The target is a ClpX-type ZB domain-containing protein from an unclassified Mesorhizobium, and the binder is a nanobody. All structures and binding effects here come from computation, not measurement.

Target sequence: MSQHDPSTCHVCRRHAIGVGLEPTRKGEPARYLCAQCLDILEHIAATKRFDTYELKALDGAVDAVGDYISSIDGKTELADYDEVEQRMLCKAAVQGFGDRLRHIIKTDVPF

Starting nanobody: QVQLQESGGGLVAAGGSLRLSCAASGNTFGILLMGWYRQAPGKERELVASIFSDGRTNYADSVKGRFTISRDNAKNTVYLAMASLKPEDTAVYYCAAYRLRPDEYTGGYFVERLYWGQGTQVTVSS

Modelled complex:
């Protein structure tokens, strides 16, 4: 499904700045970007498929979640998480995924 | 075609200040976003600061509070005022300019073309 959302970064889902890439194929969404992802615009423009890089980016979510759990003394029982801890765990996963995806695109996609 | 010319780099002691300038010339219609990037030896290029023609700015966390980007739209010139300089700021600083085209559907912009300057060296001694 195509999506036209200039406020959300296509790569990392952080806040976009209203600047992006026109879709190259009919039905694809415009690729609006945050400031950090705009730094690697040429790599993003050269990326034909995101799905294989997204699978690799899960390691970034795993790493960030592990770091958060360590910061709360290794607490792994989800039933004991309060609302703040629940939200911070999810935030770690989302941000870790997005940051890793940006990194992989920068390093693995030539232009 | 757009040409970007940086100036203002040099050697400065830690704690000091420098002001970089970048003048755009040629067909500057649609150059709505300009910025500064830097690349230190052995490191990847990184955004330092950017500014839209309407004055909206963005800064890397590492320079926030110390660097100020500004723009003179009439001269097609962007400036980077750098204060409280640290040895870690040592890098080649590159000017970048984005030619943007409106996305009529969303009110955003598409990047039509990205232009780079040749870079100016900033060296901060301890």

Numbering runs sequentially along each chain, not by an antibody scheme. The nanobody's CDR3 lies along a target loop, with its Tyr109 and Val111 making backbone hydrogen bonds to the target's Gly18 and Gly20. Its CDR2 meets the target's Ile17 and Val19, while its framework rests against helical target residues Ala35 and Asp39. Each variant changes the nanobody and is compared with the working design, the best so far.

How does p.Gly108Val, in CDR3, look for binding?

Prediction: Promising; binding improves. Glycine only grazes the target's Gly18 and Tyr32, whereas valine packs against both, probably filling spare room. Elsewhere, the binder's Leu114 settles against the target's Asp39 and Leu41, though some contacts with target His4, Pro6 and Tyr32 lapse. This becomes the working design.

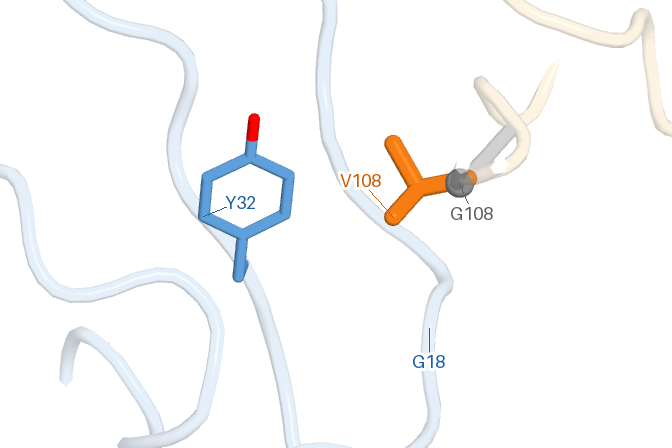
The p.Gly108Val change beside target Gly18 and Tyr32, with the old side chain gray, the new one orange and target residues blue. Here and below, any dashes link polar atoms that lie close in one sampled model; a bond that most other predictions lack is treated as absent in the text.

Does p.Phe52Lys/p.Tyr98Thr/p.Leu100Asp help or harm binding?

Prediction: It harms badly, leaving no reliable model of the complex. Phe52 in CDR2 and Leu100 in CDR3 normally cover the target's Val19, while Tyr98 in CDR3 lies against target Leu38 and Leu41. Charges and a shorter side chain probably suit this hydrophobic surface poorly, though their effects cannot be separated.

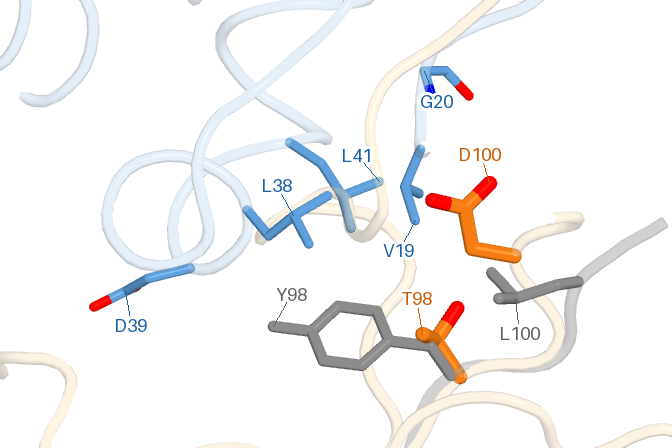
The p.Tyr98Thr and p.Leu100Asp changes laid onto the earlier pose, near target Val19, Leu38 and Leu41.

After p.Leu33Ile/p.Phe110Tyr, how well does the nanobody bind?

Prediction: Probably far less well, with no dependable placement on the target. Leu33 in CDR1 normally brushes target Ile17, Val19 and Leu38, and Phe110 in CDR3 packs against target Leu21, Glu22 and Ala30. Either the shifted branch or the added hydroxyl could be responsible; the contacts do not say which.

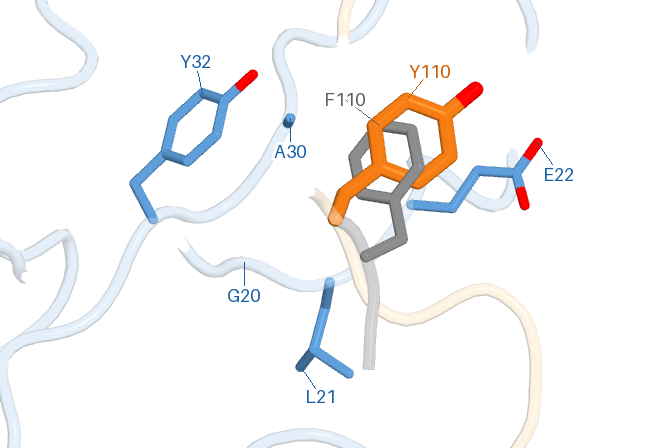
The p.Phe110Tyr change near target Leu21, Glu22 and Ala30.

What is the outlook for binding with p.Asn58Trp/p.Tyr98Arg?

Prediction: Very poor; binding deteriorates sharply. In CDR2, tryptophan turns a light touch into packing against target Ala35 and Gln36. Arg98 hydrogen-bonds to the backbone of target Leu38 but leaves Leu41, and the framework's Arg45 loses its salt bridge to target Asp39. The new bulk or the new charge may unsettle the framework's seating.

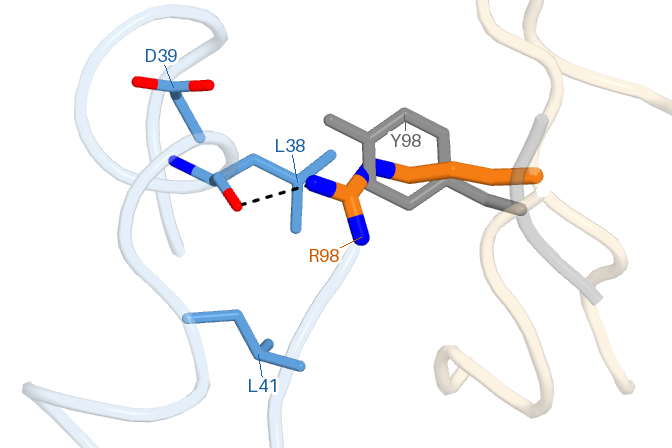
The p.Tyr98Arg change near target Leu38, Asp39 and Leu41.

Is binding helped or harmed by p.Val108His/p.Phe110Ser?

Prediction: Harmed, and greatly. His108 keeps valine's contacts and also reaches the target's Pro6. Ser110 hydrogen-bonds to target Glu22 but gives up the ring's packing against target Leu21 and Ala30. That lost surface is a plausible cause, although histidine may share the blame.

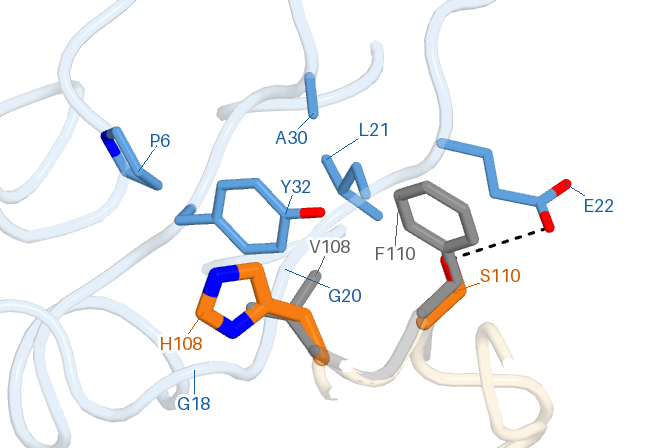
The p.Val108His and p.Phe110Ser changes near target Pro6, Leu21, Glu22, Ala30 and Tyr32.

With p.Tyr98Lys alone, how well does the nanobody bind?

Prediction: Probably much less well; no credible binding arrangement emerges. A flexible, charged chain replaces the ring that lies against target Leu38 and Leu41. This isolated change suggests that the site prefers an aromatic face, consistent with the threonine and arginine variants.

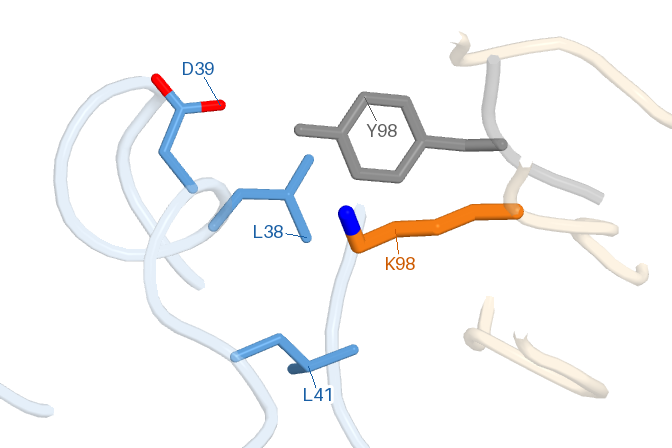
The p.Tyr98Lys change near target Leu38, Asp39 and Leu41.

How does p.Tyr98Trp/p.Phe110Trp look for binding?

Prediction: Favorable; binding improves. Trp98 stays against target Leu38 and hydrogen-bonds to its backbone, while losing Leu41. Trp110 retains phenylalanine's contacts and extends to target Gly20 and Tyr32, suggesting that this loop accommodates a broader ring. Both changes enter the working design, with neither tested alone.

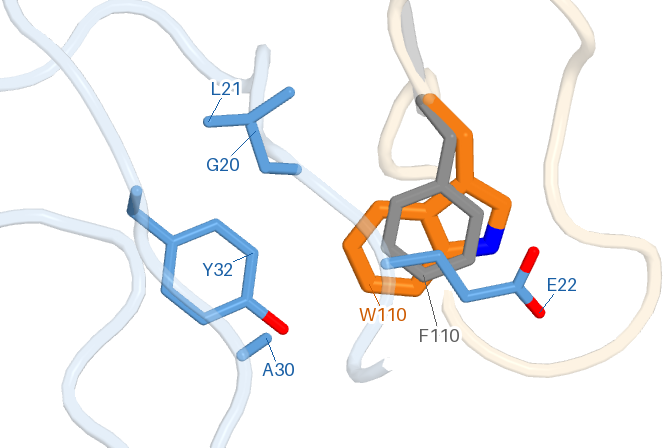
The p.Phe110Trp change near target Gly20, Leu21, Glu22, Ala30 and Tyr32.

Does p.Arg99Lys/p.Val111Ile, both in CDR3, help or harm binding?

Prediction: Neither, really. Position 99 makes no lasting target contact with either side chain. Ile111 preserves valine's backbone bond to target Gly20 and its packing against Leu41, and adds packing on Val19 and Gly20. However, the binder's Tyr109 loses target Val19, and its Leu114 loses target Asp39. The working design stays.

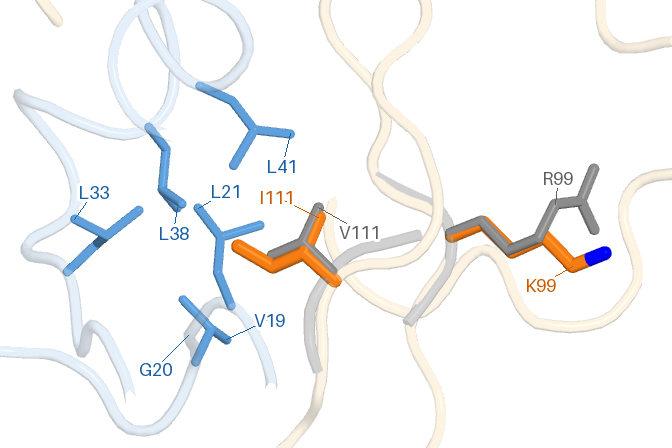
The p.Arg99Lys and p.Val111Ile changes, with target Val19, Gly20 and Leu41.

After p.Val111Ile by itself, how well does the nanobody bind?

Prediction: Probably about as well as before. The same gains and losses appear without the lysine, so isoleucine's extra carbon seems merely to redistribute packing around the target's Val19. Valine is retained.

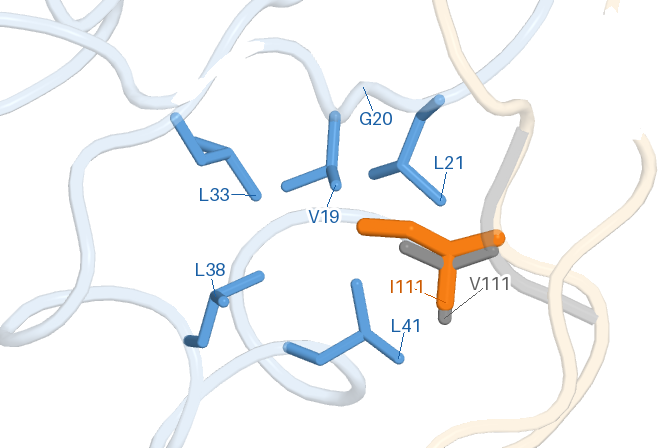
The p.Val111Ile change near target Val19, Gly20 and Leu41.

What is the outlook for binding with p.Trp98Tyr/p.Val111Ile?

Prediction: Unremarkable, with binding essentially unchanged. Ile111 again reaches target Val19, and Tyr98 reproduces tryptophan's packing and backbone bond at target Leu38. The two rings appear interchangeable here, which hints that Trp110 supplied the earlier gain. Neither change is kept.

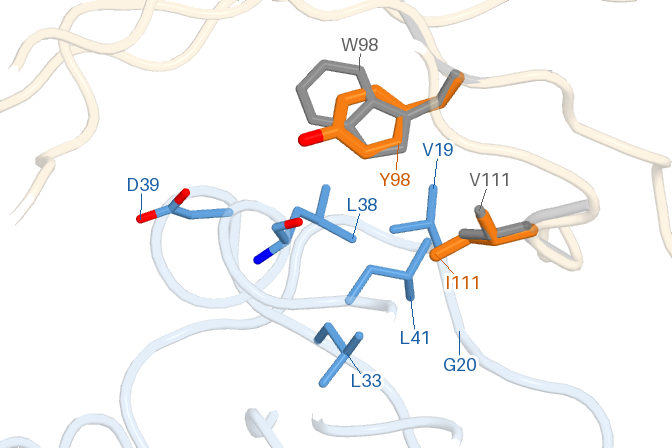
The p.Trp98Tyr and p.Val111Ile changes near target Val19, Gly20, Leu38 and Leu41.

Is binding helped or harmed by p.Phe52Arg/p.Tyr109Gly/p.Leu114Val?

Prediction: Severely harmed, with the nanobody docking differently. Arg52 abandons the target's hydrophobic Ile17 and Val19 for the helix, where it forms a salt bridge with target Glu42. In CDR3, Gly109 keeps its backbone bonds but loses target Val19, and Val114 no longer reaches target Asp39 or Leu41. The new polar contacts apparently cannot replace the lost packing.

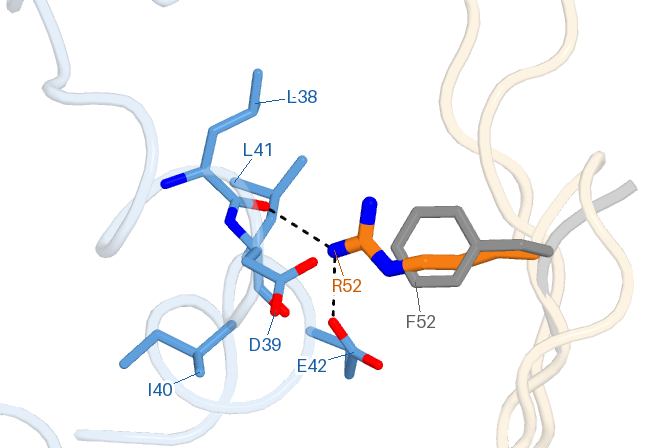
The p.Phe52Arg change near target Leu38, Asp39 and Glu42, with the old binder laid onto the new pose.

With p.Val111Ile/p.Leu114Ser, how well does the nanobody bind?

Prediction: Probably far less well. Ile111 spreads across target Val19 to Leu21, but Ser114 loses leucine's hold on target Asp39 and Leu41 and finds no steady partner. The binder slips, its framework Tyr37 leaving target Ala35 and Asp39 for target Phe111. Since isoleucine alone is neutral, serine appears costly in this combination.

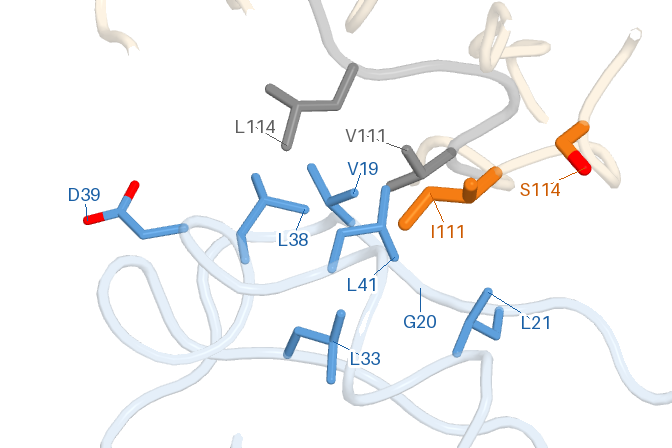
The p.Val111Ile and p.Leu114Ser changes near target Val19, Leu21, Asp39 and Leu41.

How does p.Val108Asn/p.Val111Ile/p.Leu114Ser look for binding?

Prediction: Very poor; binding falls steeply. Asn108 packs against target Gly18 and Tyr32, where valine now reaches only Tyr32. Yet Ser114 again lacks a partner, and the framework slides off its usual helical contacts. Asparagine does not rescue the pairing of Ile111 and Ser114.

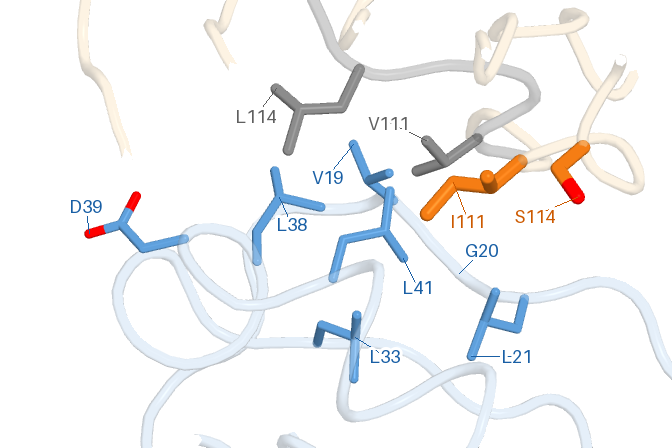
The p.Val111Ile and p.Leu114Ser changes, with target Val19, Gly20, Asp39 and Leu41.

Does p.Ser53Thr, in CDR2, help or harm binding?

Prediction: Neither, really. Both side chains lack steady contact with the target, so the added methyl group presumably has nothing to engage. Serine stays.

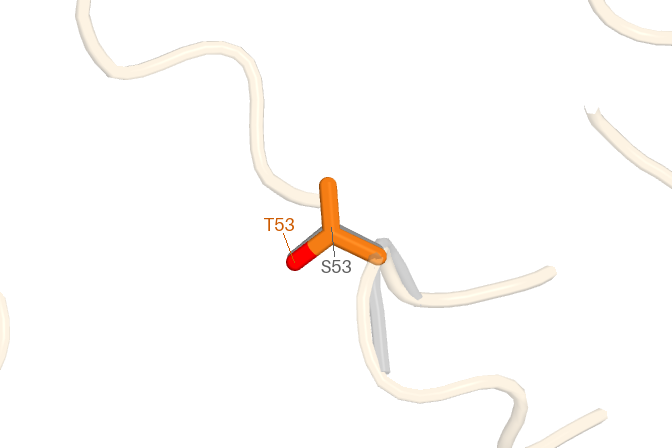
The p.Ser53Thr change, with no target residue close enough to be drawn.

After p.Arg101Asn, in CDR3, how well does the nanobody bind?

Prediction: Probably about as well as before. The shorter, neutral asparagine drops arginine's salt bridge to target Glu22 and forms nothing lasting in its place. The bridge may contribute little because water competes for both charges. The change is not adopted.

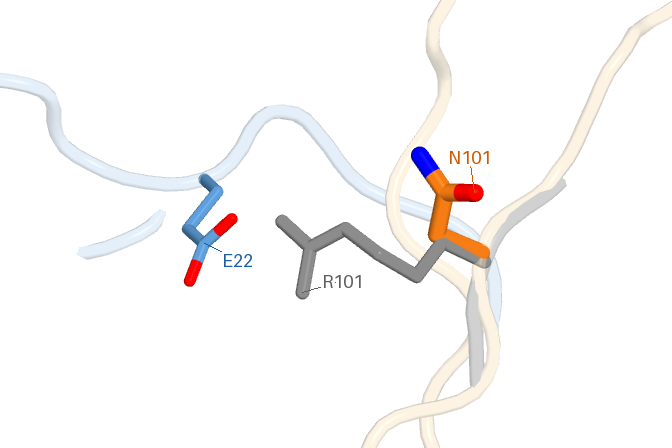
The p.Arg101Asn change near target Glu22.

What is the outlook for binding with p.Arg101His?

Prediction: Unremarkable; binding holds roughly steady. Histidine only skims the target's Glu22, again suggesting that the salt bridge is dispensable. Arginine remains in the working design.

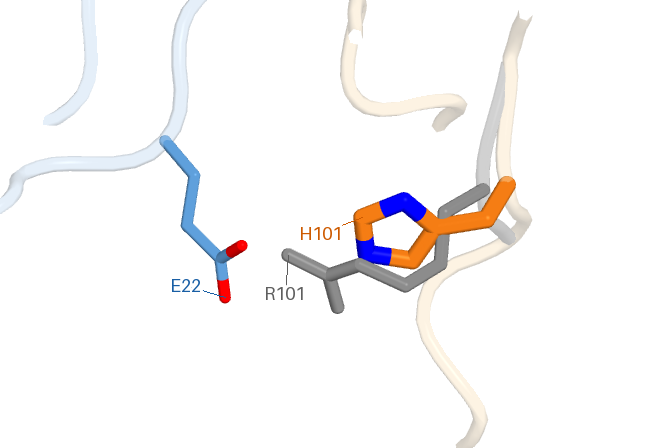
The p.Arg101His change near target Glu22.

Is binding helped or harmed by p.Trp98Tyr/p.Val108Asn/p.Leu114Ser?

Prediction: Helped. Tyr98 preserves the contacts with target Leu38, and Asn108 adds target Gly18 to the packing on Tyr32. Ser114 exchanges leucine's packing for a hydrogen bond to target Glu42. The binder's Trp110 also gains target Pro23, and its Val111 gains target Leu21. The earlier serine variants carry Trp98 and Ile111, so serine's effect seems to depend on its neighbors. All three changes join the working design, with no one of them established as the cause.

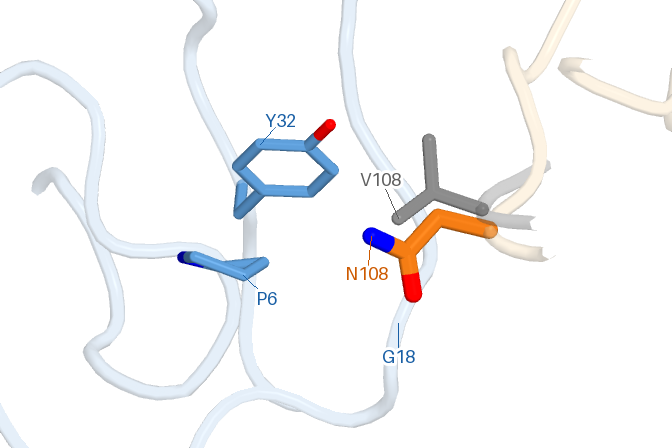
The p.Val108Asn change near target Pro6, Gly18 and Tyr32.

With p.Leu33Asn/p.Arg101Asn/p.Ser114His, how well does the nanobody bind?

Prediction: Probably far less well, with no trustworthy model of the complex. Asn33 introduces a polar group where leucine brushes the target's hydrophobic Ile17, Val19 and Leu38, and His114 replaces the small partner of target Glu42. Asn101 removes the bridge to target Glu22 but is neutral when tried earlier, so the other two changes are likelier causes.

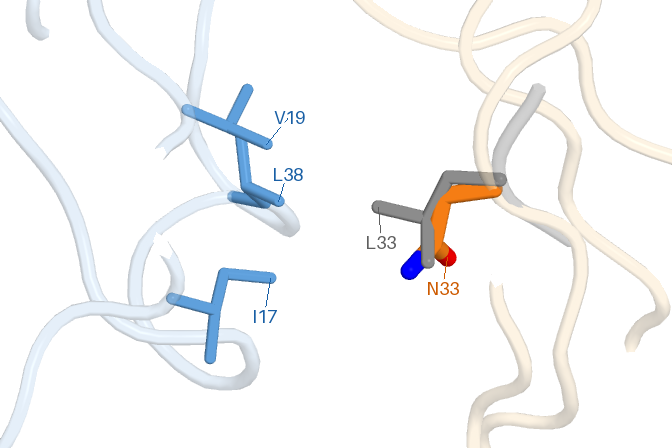
The p.Leu33Asn change laid onto the earlier pose, near target Ile17, Val19 and Leu38.

The best design overall differs from the start by p.Gly108Asn/p.Phe110Trp/p.Leu114Ser. It is predicted to bind far better than the start, with a confidently modelled interface.

Final nanobody: QVQLQESGGGLVAAGGSLRLSCAASGNTFGILLMGWYRQAPGKERELVASIFSDGRTNYADSVKGRFTISRDNAKNTVYLAMASLKPEDTAVYYCAAYRLRPDEYTGNYWVERSYWGQGTQVTVSS

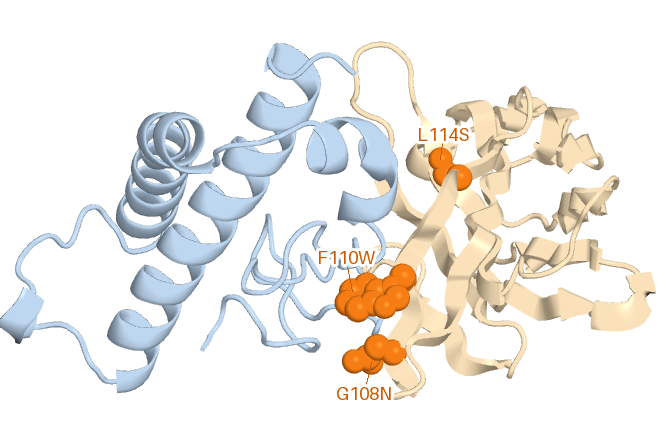
The whole final complex, with the target pale blue, the binder pale orange and side chains that differ from the start as orange spheres.

The predictions favor a binder whose CDR3 backbone pairs with target Gly18 and Gly20 while its framework stays seated on target Ala35, Gln36 and Asp39. They favor tryptophan at binder position 110 across the target loop, tyrosine or tryptophan at 98 against target Leu38, and valine or asparagine at 108 beside target Tyr32. The binder's Phe52, Leu100 and Val111 supply hydrophobic cover around target Val19. Position 114 suits leucine, or serine reaching target Glu42 in the company of Tyr98, Asn108 and Val111. Binder positions 53, 99 and 101 tolerate the changes tried.

The predictions argue against lysine at 98 and against pairing Ile111 with Ser114. Less certainly, because the changes come in groups, they discourage charges at 52 or 100, arginine or threonine at 98, serine or tyrosine at 110, and replacing Leu33.